# Fitting a nanobody to a YugN family protein

A protein surface rich in aspartate is costly to cover, because each buried carboxylate gives up water and needs polar partners in return. The site considered here, on a YugN family protein from Cohnella, mixes such groups with nonpolar and basic side chains across helix, strand and loop.

The target sequence is: MLLENTGLVGVRSDLGHLDDSCDKLGFVRWQWEYRRATYDLKLHDRPSGNDYFLRMATRAIEGKLENPDAVLEIESVYIGRATFPHGMEYESKIPDAVMGIANQRMQELKKLLS

The starting nanobody is: QVQLVESGGGLVQPGGSLRLSCVASGFTISRSVINWFRQAPGKEREFVAGVSSSRDYLYYADSVKGRFTVSRDDAKNTVYLQMNSLKPEDTGVYYCKRSKGPRLPPLWGQGTQVTVSS

Structure prediction before any mutation:
């Protein structure tokens, strides 16, 4: 599920500052190339037993992701249900409790990045 | 006065080791990303290594991975660069830098010379 009105899309930050800010909020960075990474927050829903990921897709607009002075831009924010072993699916409705936590974490992140 | 001061440079033979120190004064490094850069004569300053404030992230240029180790000691307000298996290509002036933050300008040290020569 793409999240369109988060206030995070288009936000730019140095990699080092984004790493520190996201780490404080429980996000983990995944990187598979020099210029793209995702920041993933795992959210567990106790009633269903399902796991959800709040994911921010980012791109380096200056430098490379080996350099903390690289400038990253958040391109998209989305949330989905974790599928074993490595996937996400976007068809399931997101539980209200999970969405509430996700919204709180995104608001906290916007504050750290501003 | 806010400053970074590098030390530990010198002349060393290829294959040798050096340990650089970057001491901060006028601020505490506990909330800062501290990076190492280097500049060879006639070349642009290039990133070498860095460490996040949480230590959860270490950053290395490809040219130094496996040979250099960055670390920090927040109690001593110091960042270190352990340089092993040094090559002539590692010759240059080494600078430490406090990365820019939302309300902090970047801060550079004055540099320490490293020369790798037989």
């Amino acid at each position: 599920m793409l999240l369109e009105n988060t206030g995070l899309v288009g936000v730019r930050s140095d990699l080092g500052h984004l790493d520190d800010s996201c780490d404080k909020l429980g996000f983990v960075r995944w990187q598979w190339e020099y210029r793209r990474a995702t920041y993933d927050l795992k959210l567990h829903d106790r009633p269903s037993g399902n796991d959800y990921f709040l994911r921010m897709a980012t791109r380096a607009i200056e430098g490379k992701l080996e350099n903390p002075d690289a400038v990253l831009e958040i391109e998209s924010v989305y949330i989905g249900r974790a599928t074993f072993p490595h996937g996400m699916e976007y068809e399931s409705k997101i539980p209200d409790a999970v969405m509430g936590i996700a919204n709180q974490r995104m608001q906290e992140l916007k504050k750290l990045l501003s | 006065q806010v400053q970074l001061v590098e030390s530990g440079g010198g002349l060393v033979q290829p294959g040798g080791s050096l340990r650089l120190s970057c001491v901060a004064s006028g601020f505490t490094i506990s909330r800062s990303v501290i990076n190492w850069f280097r500049q060879a004569p006639g070349k642009e300053r290039e990133f070498v290594a860095g460490v996040s404030s949480s230590r959860d992230y270490l950053y290395y240029a490809d040219s130094v991975k496996g040979r250099f180790t960055v670390s920090r000691d927040d109690a001593k307000n110091t960042v270190y660069l352990q340089m092993n298996s040094l090559k002539p290509e590692d010759t240059g002036v080494y600078y430490c830098k406090r990365s820019k933050g939302p309300r902090l300008p970047p801060l550079w040290g004055q540099g320490t010379q490293v020369t790798v020569s037989s």

Residues are numbered sequentially along each chain, not by an antibody scheme. All structures and changes in binding described here are computed predictions rather than measurements. Each step makes a mutation in the parent sequence, meaning the best design so far.

1. Y59->L changes a binder CDR2 tyrosine that rests against target L15 and P68 and hydrogen-bonds to D19. Set against the parent sequence, the variant is a weaker predicted binder and is dropped. No reliable bound arrangement emerges, but leucine presumably cannot replace the flat ring and its hydroxyl.

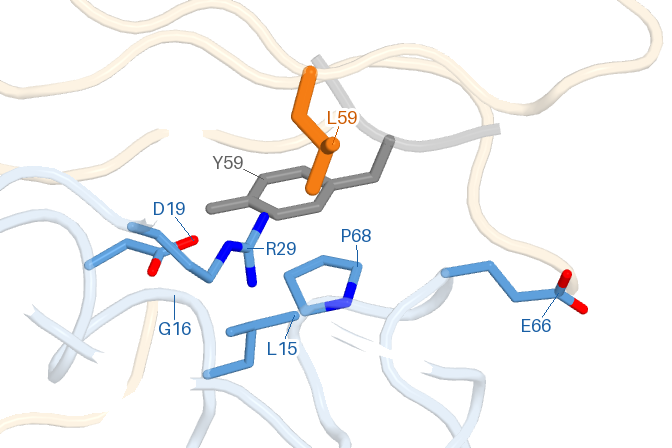
Y59->L is shown with target L15, D19 and P68, with the old side chain gray, the new one orange and target residues blue. Dashes in these pictures mark polar contacts in a single prediction; only those that persist from model to model count as bonds in the text.

2. Y59->K puts a flexible cation in place of the same tyrosine, beside target L15, D19 and P68. Following this mutation, the nanobody is expected to bind less tightly, so Y59 stays. The complex cannot be modelled with confidence; any attraction to D19 apparently fails to repay the loss of tyrosine.

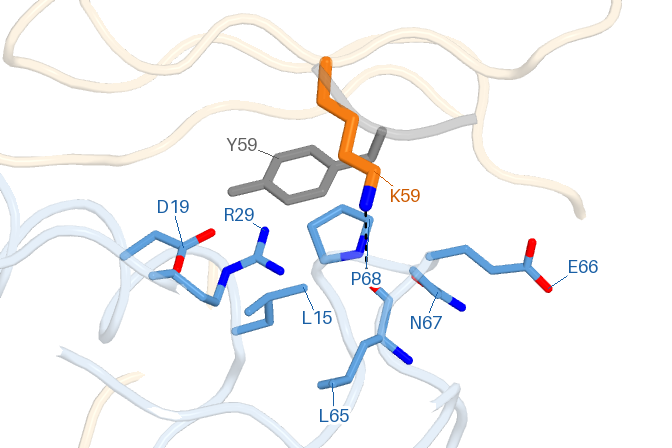
Y59->K is shown with target L15, D19, E66 and P68.

3. Y59->F keeps the ring that meets target L15 and P68 and removes the hydroxyl that bonds to D19. The predicted interface is plausibly less stable, and the parent sequence stands. The new contacts are uncertain, but since only the hydroxyl differs, its hydrogen bond probably matters.

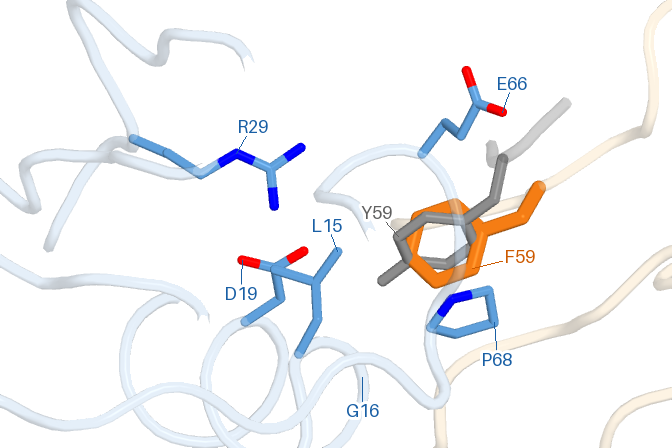
Y59->F is shown with target L15, D19 and P68.

4. S54->Y enlarges a CDR2 serine that only grazes target D20 and D23. The variant is predicted to be a weaker binder than the parent sequence and is set aside. It has no dependable placement on the target, perhaps because the ring is too bulky so near the helix.

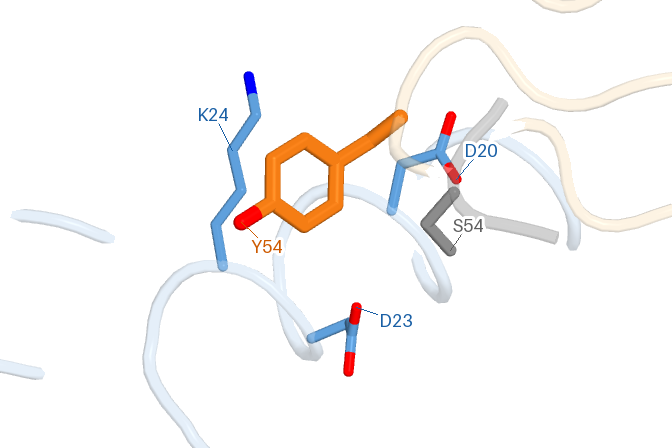
S54->Y is shown with target D20, D23 and K24.

5. D56->K reverses the charge of a CDR2 aspartate lying against target D23. Following this mutation, the nanobody is expected to bind more tightly, and K56 enters the parent sequence. The lysine forms a salt bridge with D23, although simply ending the repulsion between neighboring carboxylates may explain the gain.

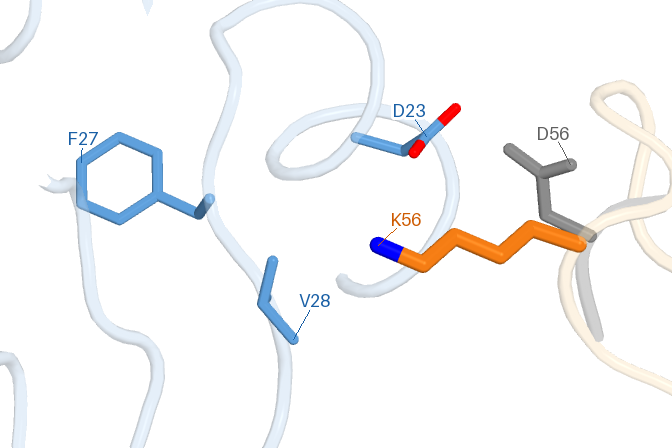
D56->K is shown with target D23, F27 and V28.

6. P102->V replaces a CDR3 proline that lies against target H17, L113 and S114. The modelled interface is plausibly as stable as before, and P102 is retained. Valine touches the same residues, which suggests that either compact nonpolar side chain serves here.

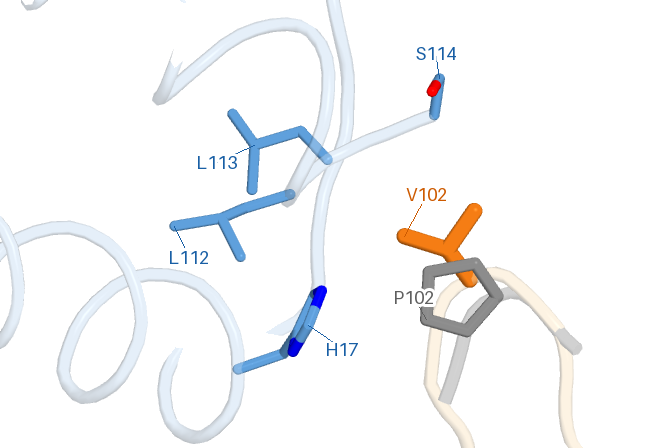
P102->V is shown with target H17, L113 and S114.

7. S52->D adds a charge at a CDR2 serine in marginal contact with target D20. Set against the parent sequence, the variant is a far weaker predicted binder and is discarded. No trustworthy complex is available to inspect, but repulsion from target D20 and nearby D23 is a likely cause.

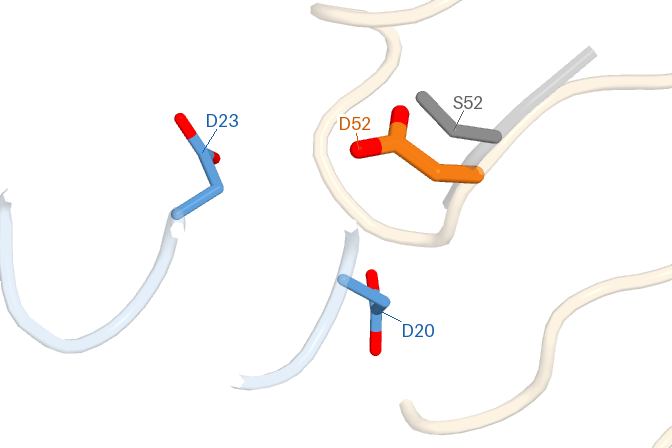
S52->D is shown with target D20 and D23.

8. S99->H exchanges a CDR3 serine that hydrogen-bonds to target D69. With this mutation, the nanobody is expected to bind far more tightly, and H99 is carried forward. The histidine hydrogen-bonds to target D14 and fits against D14, G16, P68 and D69. Binder V33 shifts from target G16 and P68 to D20, while binder K56 gains contact with target V28 and a hydrogen bond to the F27 backbone. The imidazole probably fills space that serine leaves open while remaining polar enough for its acidic neighbors.

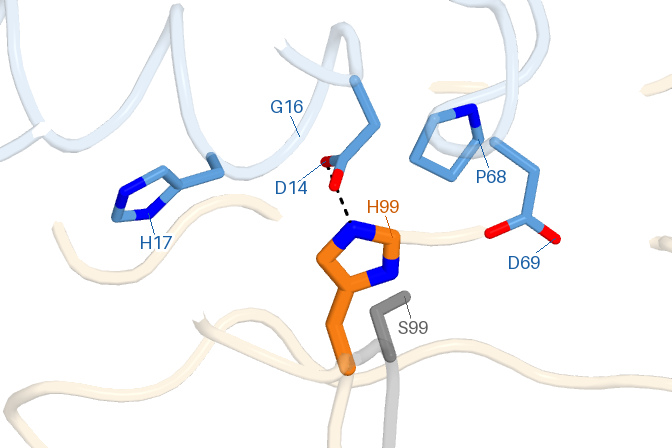
S99->H is shown with target D14, G16, P68 and D69.

9. V33->I adds a carbon to the CDR1 valine now resting on target D20. The predicted interface is about as stable as before, so V33 remains. Isoleucine also reaches target G16, but binder H99 loses G16 as it gains a hydrogen bond to target D69, and binder K56 leaves target V28. These exchanges seem to cancel.

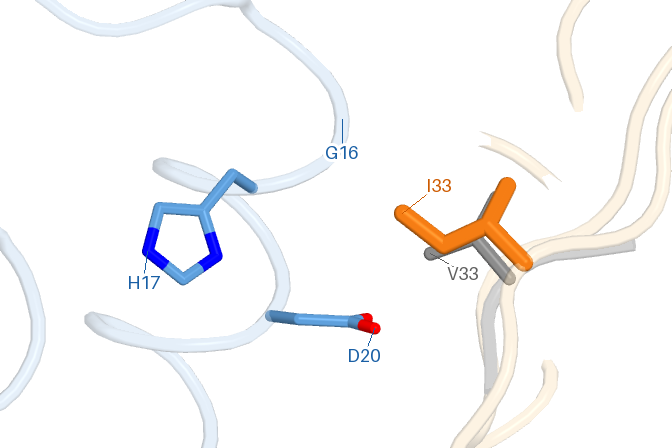
V33->I is shown with target G16, H17 and D20.

10. I34->M alters a CDR1 residue with no persistent target contact. The variant is a stronger predicted binder and becomes the parent sequence. Methionine makes no lasting contact either, though neighboring binder V33 moves from target D20 to G16. The contacts do not explain the gain; altered packing beneath the loop is one possibility.

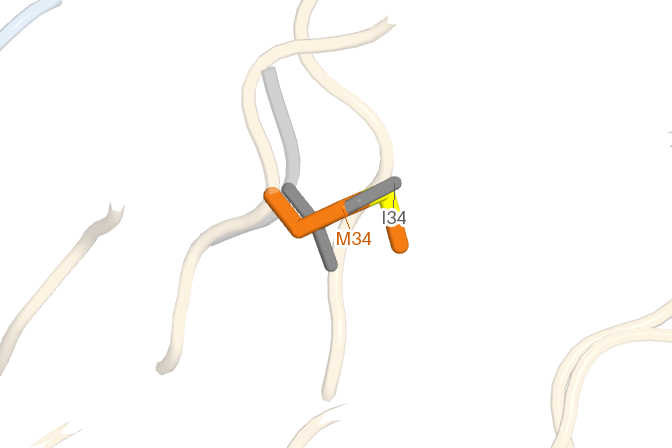
I34->M is shown with no target residue near enough to draw.

11. Y57->R replaces a CDR2 tyrosine that lies against target D19 and R29 and hydrogen-bonds to the R29 backbone. Following this mutation, the nanobody is expected to bind far less tightly, and Y57 is kept. Arginine forms salt bridges with target D19 and D23 but brings positive charge close to R29. Binder K56 also loses its links to target D23, F27 and V28. The new bridges probably cannot offset the missing ring, the repulsion and the disturbed neighbor.

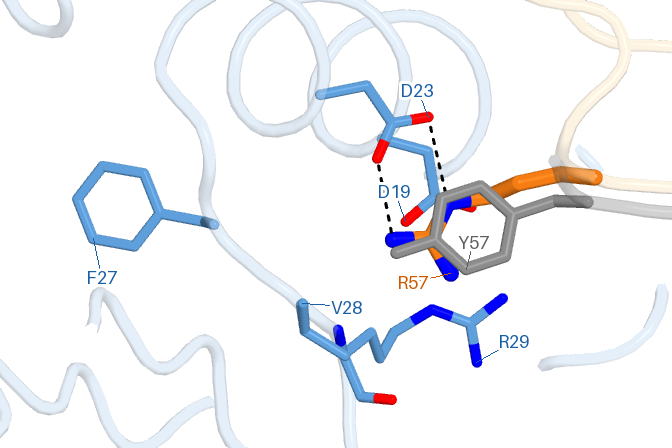
Y57->R is shown with target D19, D23 and R29.

12. G101->T gives a side chain to a CDR3 glycine that has no regular contact with the target. The computed interface is plausibly more stable, and T101 joins the parent sequence. Threonine settles against target H17, binder K100 gains a salt bridge to target D14, and binder V33 and P102 pick up target D20 and S114, respectively. Both the added contact and a stiffer loop may contribute.

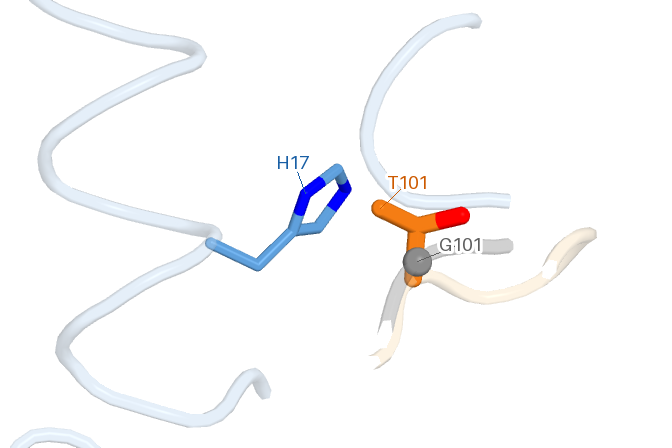
G101->T is shown with target H17.

13. Y59->S keeps a hydroxyl but removes the ring from the tyrosine that engages target L15, P68 and D19. Set against the parent sequence, the variant is a much weaker predicted binder and is dropped. Serine merely brushes target E66. Binder Y57 gains target D23, and binder H99 trades target D69 for H17. The ring seems necessary both for packing and for carrying the hydroxyl out to D19.

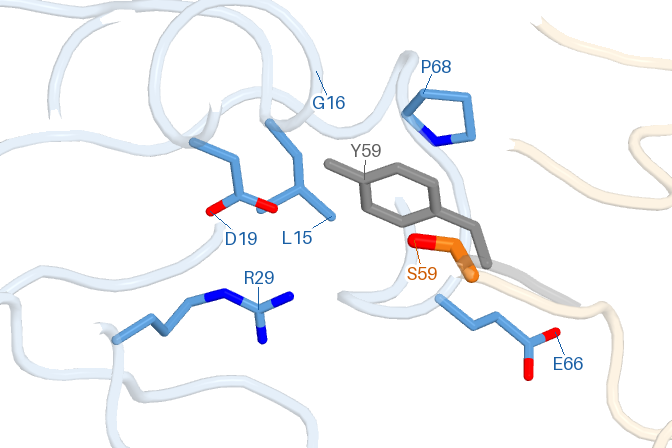
Y59->S is shown with target L15, D19, E66 and P68.

14. P102->R puts a long cation where the binder's proline meets target H17 and S114. The nanobody is then expected to bind less tightly, so the proline stays. Arginine touches target L113 and S114 and hydrogen-bonds to the L113 backbone, but binder V33, K100 and T101 lose target D20, D14 and H17, respectively. Accommodating it probably pulls CDR3 out of position.

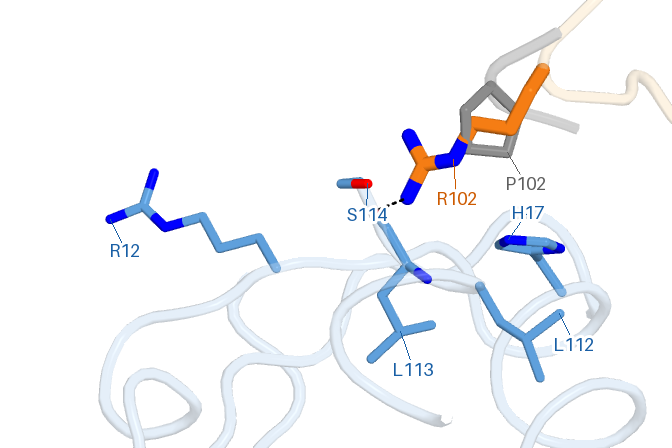
P102->R is shown with target H17, L113 and S114.

15. K56->S shortens the binder lysine that pairs with target D23 and reaches V28 and the F27 backbone. The predicted interface is plausibly as stable as before, and K56 is retained. Serine hydrogen-bonds to D23. That a neutral residue does about as well suggests the gain in step 5 comes mainly from removing the aspartate.

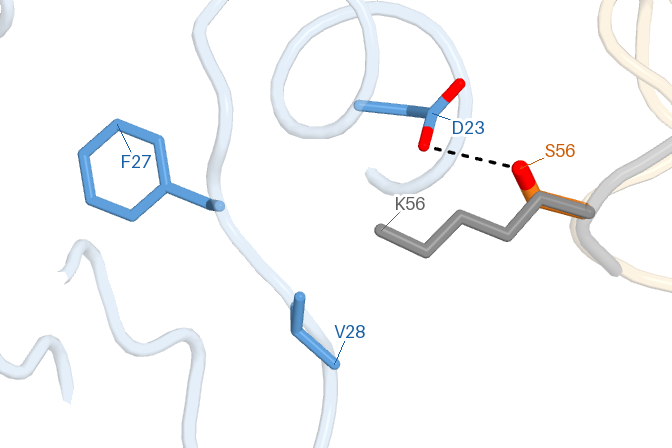
K56->S is shown with target D23, F27 and V28.

16. R31->L removes the charge of a CDR1 arginine that skims target D20 and K24. The variant is predicted to be a roughly equivalent binder, and the parent sequence is unchanged. Leucine makes the same glancing contacts, so this position probably contributes little.

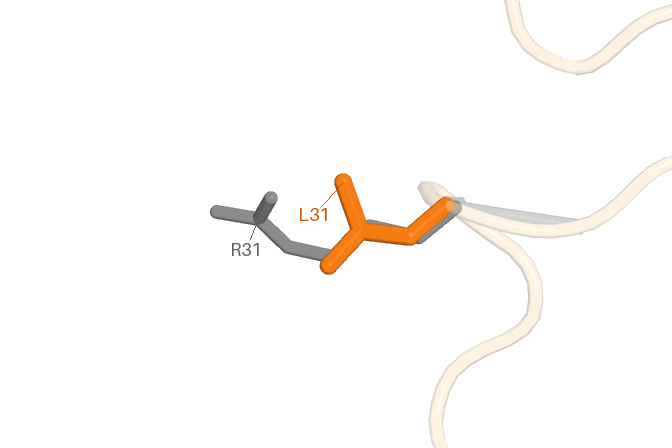
R31->L is shown with no target residue near enough to draw.

17. S54->E replaces a binder serine that now hydrogen-bonds to target D23. Following this mutation, the nanobody is expected to bind about as tightly as the parent sequence, which keeps S54. Glutamate loses the bond and has only faint contact with target D20 and D23. Its flexible chain may let the charge escape toward solvent.

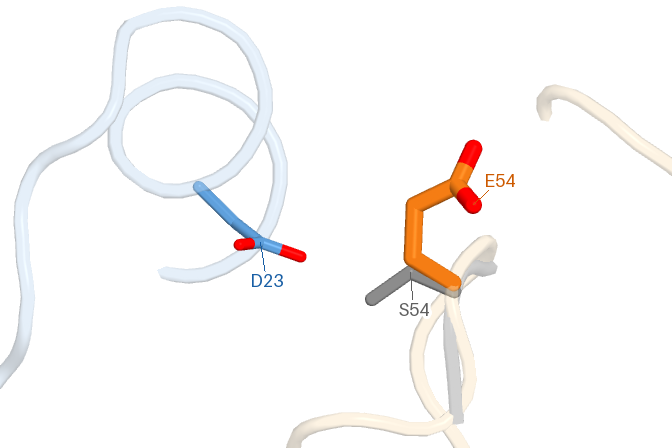
S54->E is shown with target D23.

18. S53->N changes a CDR2 serine that hydrogen-bonds to target D20 through both backbone and side chain. The modelled interface is plausibly less stable, and S53 stays. Asparagine still touches and hydrogen-bonds to D20, but the backbone bond disappears. The larger side chain probably holds the loop away from the helix.

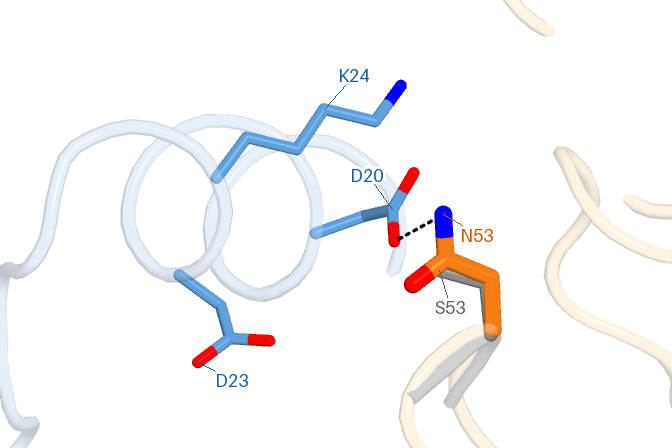
S53->N is shown with target D20, D23 and K24.

19. Y57->K substitutes lysine for the binder tyrosine that spans target D19 and R29. Set against the parent sequence, the variant is a weaker predicted binder and is not kept. Lysine still touches R29 but loses the backbone hydrogen bond and the D19 contact. As in step 11, a cation seems to suit this mixed-charge patch less well than a neutral ring.

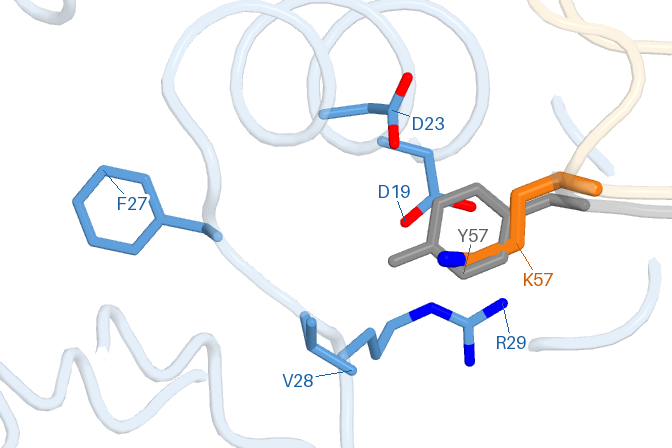
Y57->K is shown with target D19, D23 and R29.

The best design overall is I34->M + D56->K + S99->H + G101->T. It is predicted to bind far better than the starting nanobody, and its interface is modelled with confidence.

Its sequence is: QVQLVESGGGLVQPGGSLRLSCVASGFTISRSVMNWFRQAPGKEREFVAGVSSSRKYLYYADSVKGRFTVSRDDAKNTVYLQMNSLKPEDTGVYYCKRHKTPRLPPLWGQGTQVTVSS

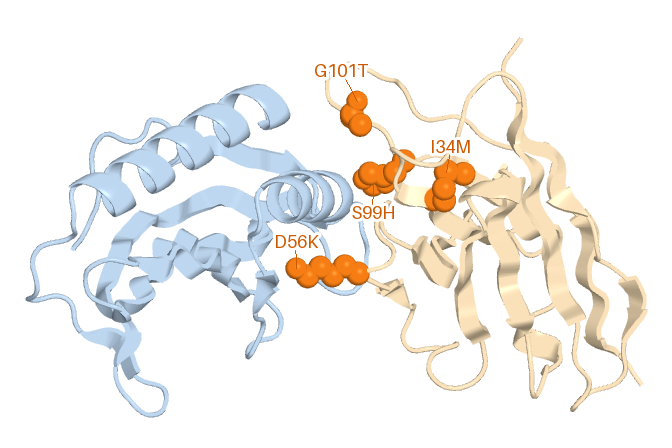
The final complex is shown with the target pale blue, the binder pale orange and the side chains that differ from the start as orange spheres.

The predictions favor a binder that meets this target's aspartates with well-placed hydrogen-bond donors. In CDR2, that means tyrosine at 59 for target L15, P68 and D19, tyrosine at 57 for target D19 and R29, and a small serine at 53 for target D20. Binder position 56, facing target D23, can be positive or small and polar.

In CDR3, they favor histidine at 99 between target D14 and D69, threonine at 101 against target H17, and a compact nonpolar residue at 102. Methionine at binder position 34 appears to help indirectly. Binder K97 and K100 supply salt bridges and F47 covers target N67 and P68, although no step tests these positions.

The predictions disfavor acids at binder positions 52 and 56, a bulky ring at 54, and a long cation at 57, 59 or 102. Acidic as the site is, added positive charge is no substitute for a side chain that already fits.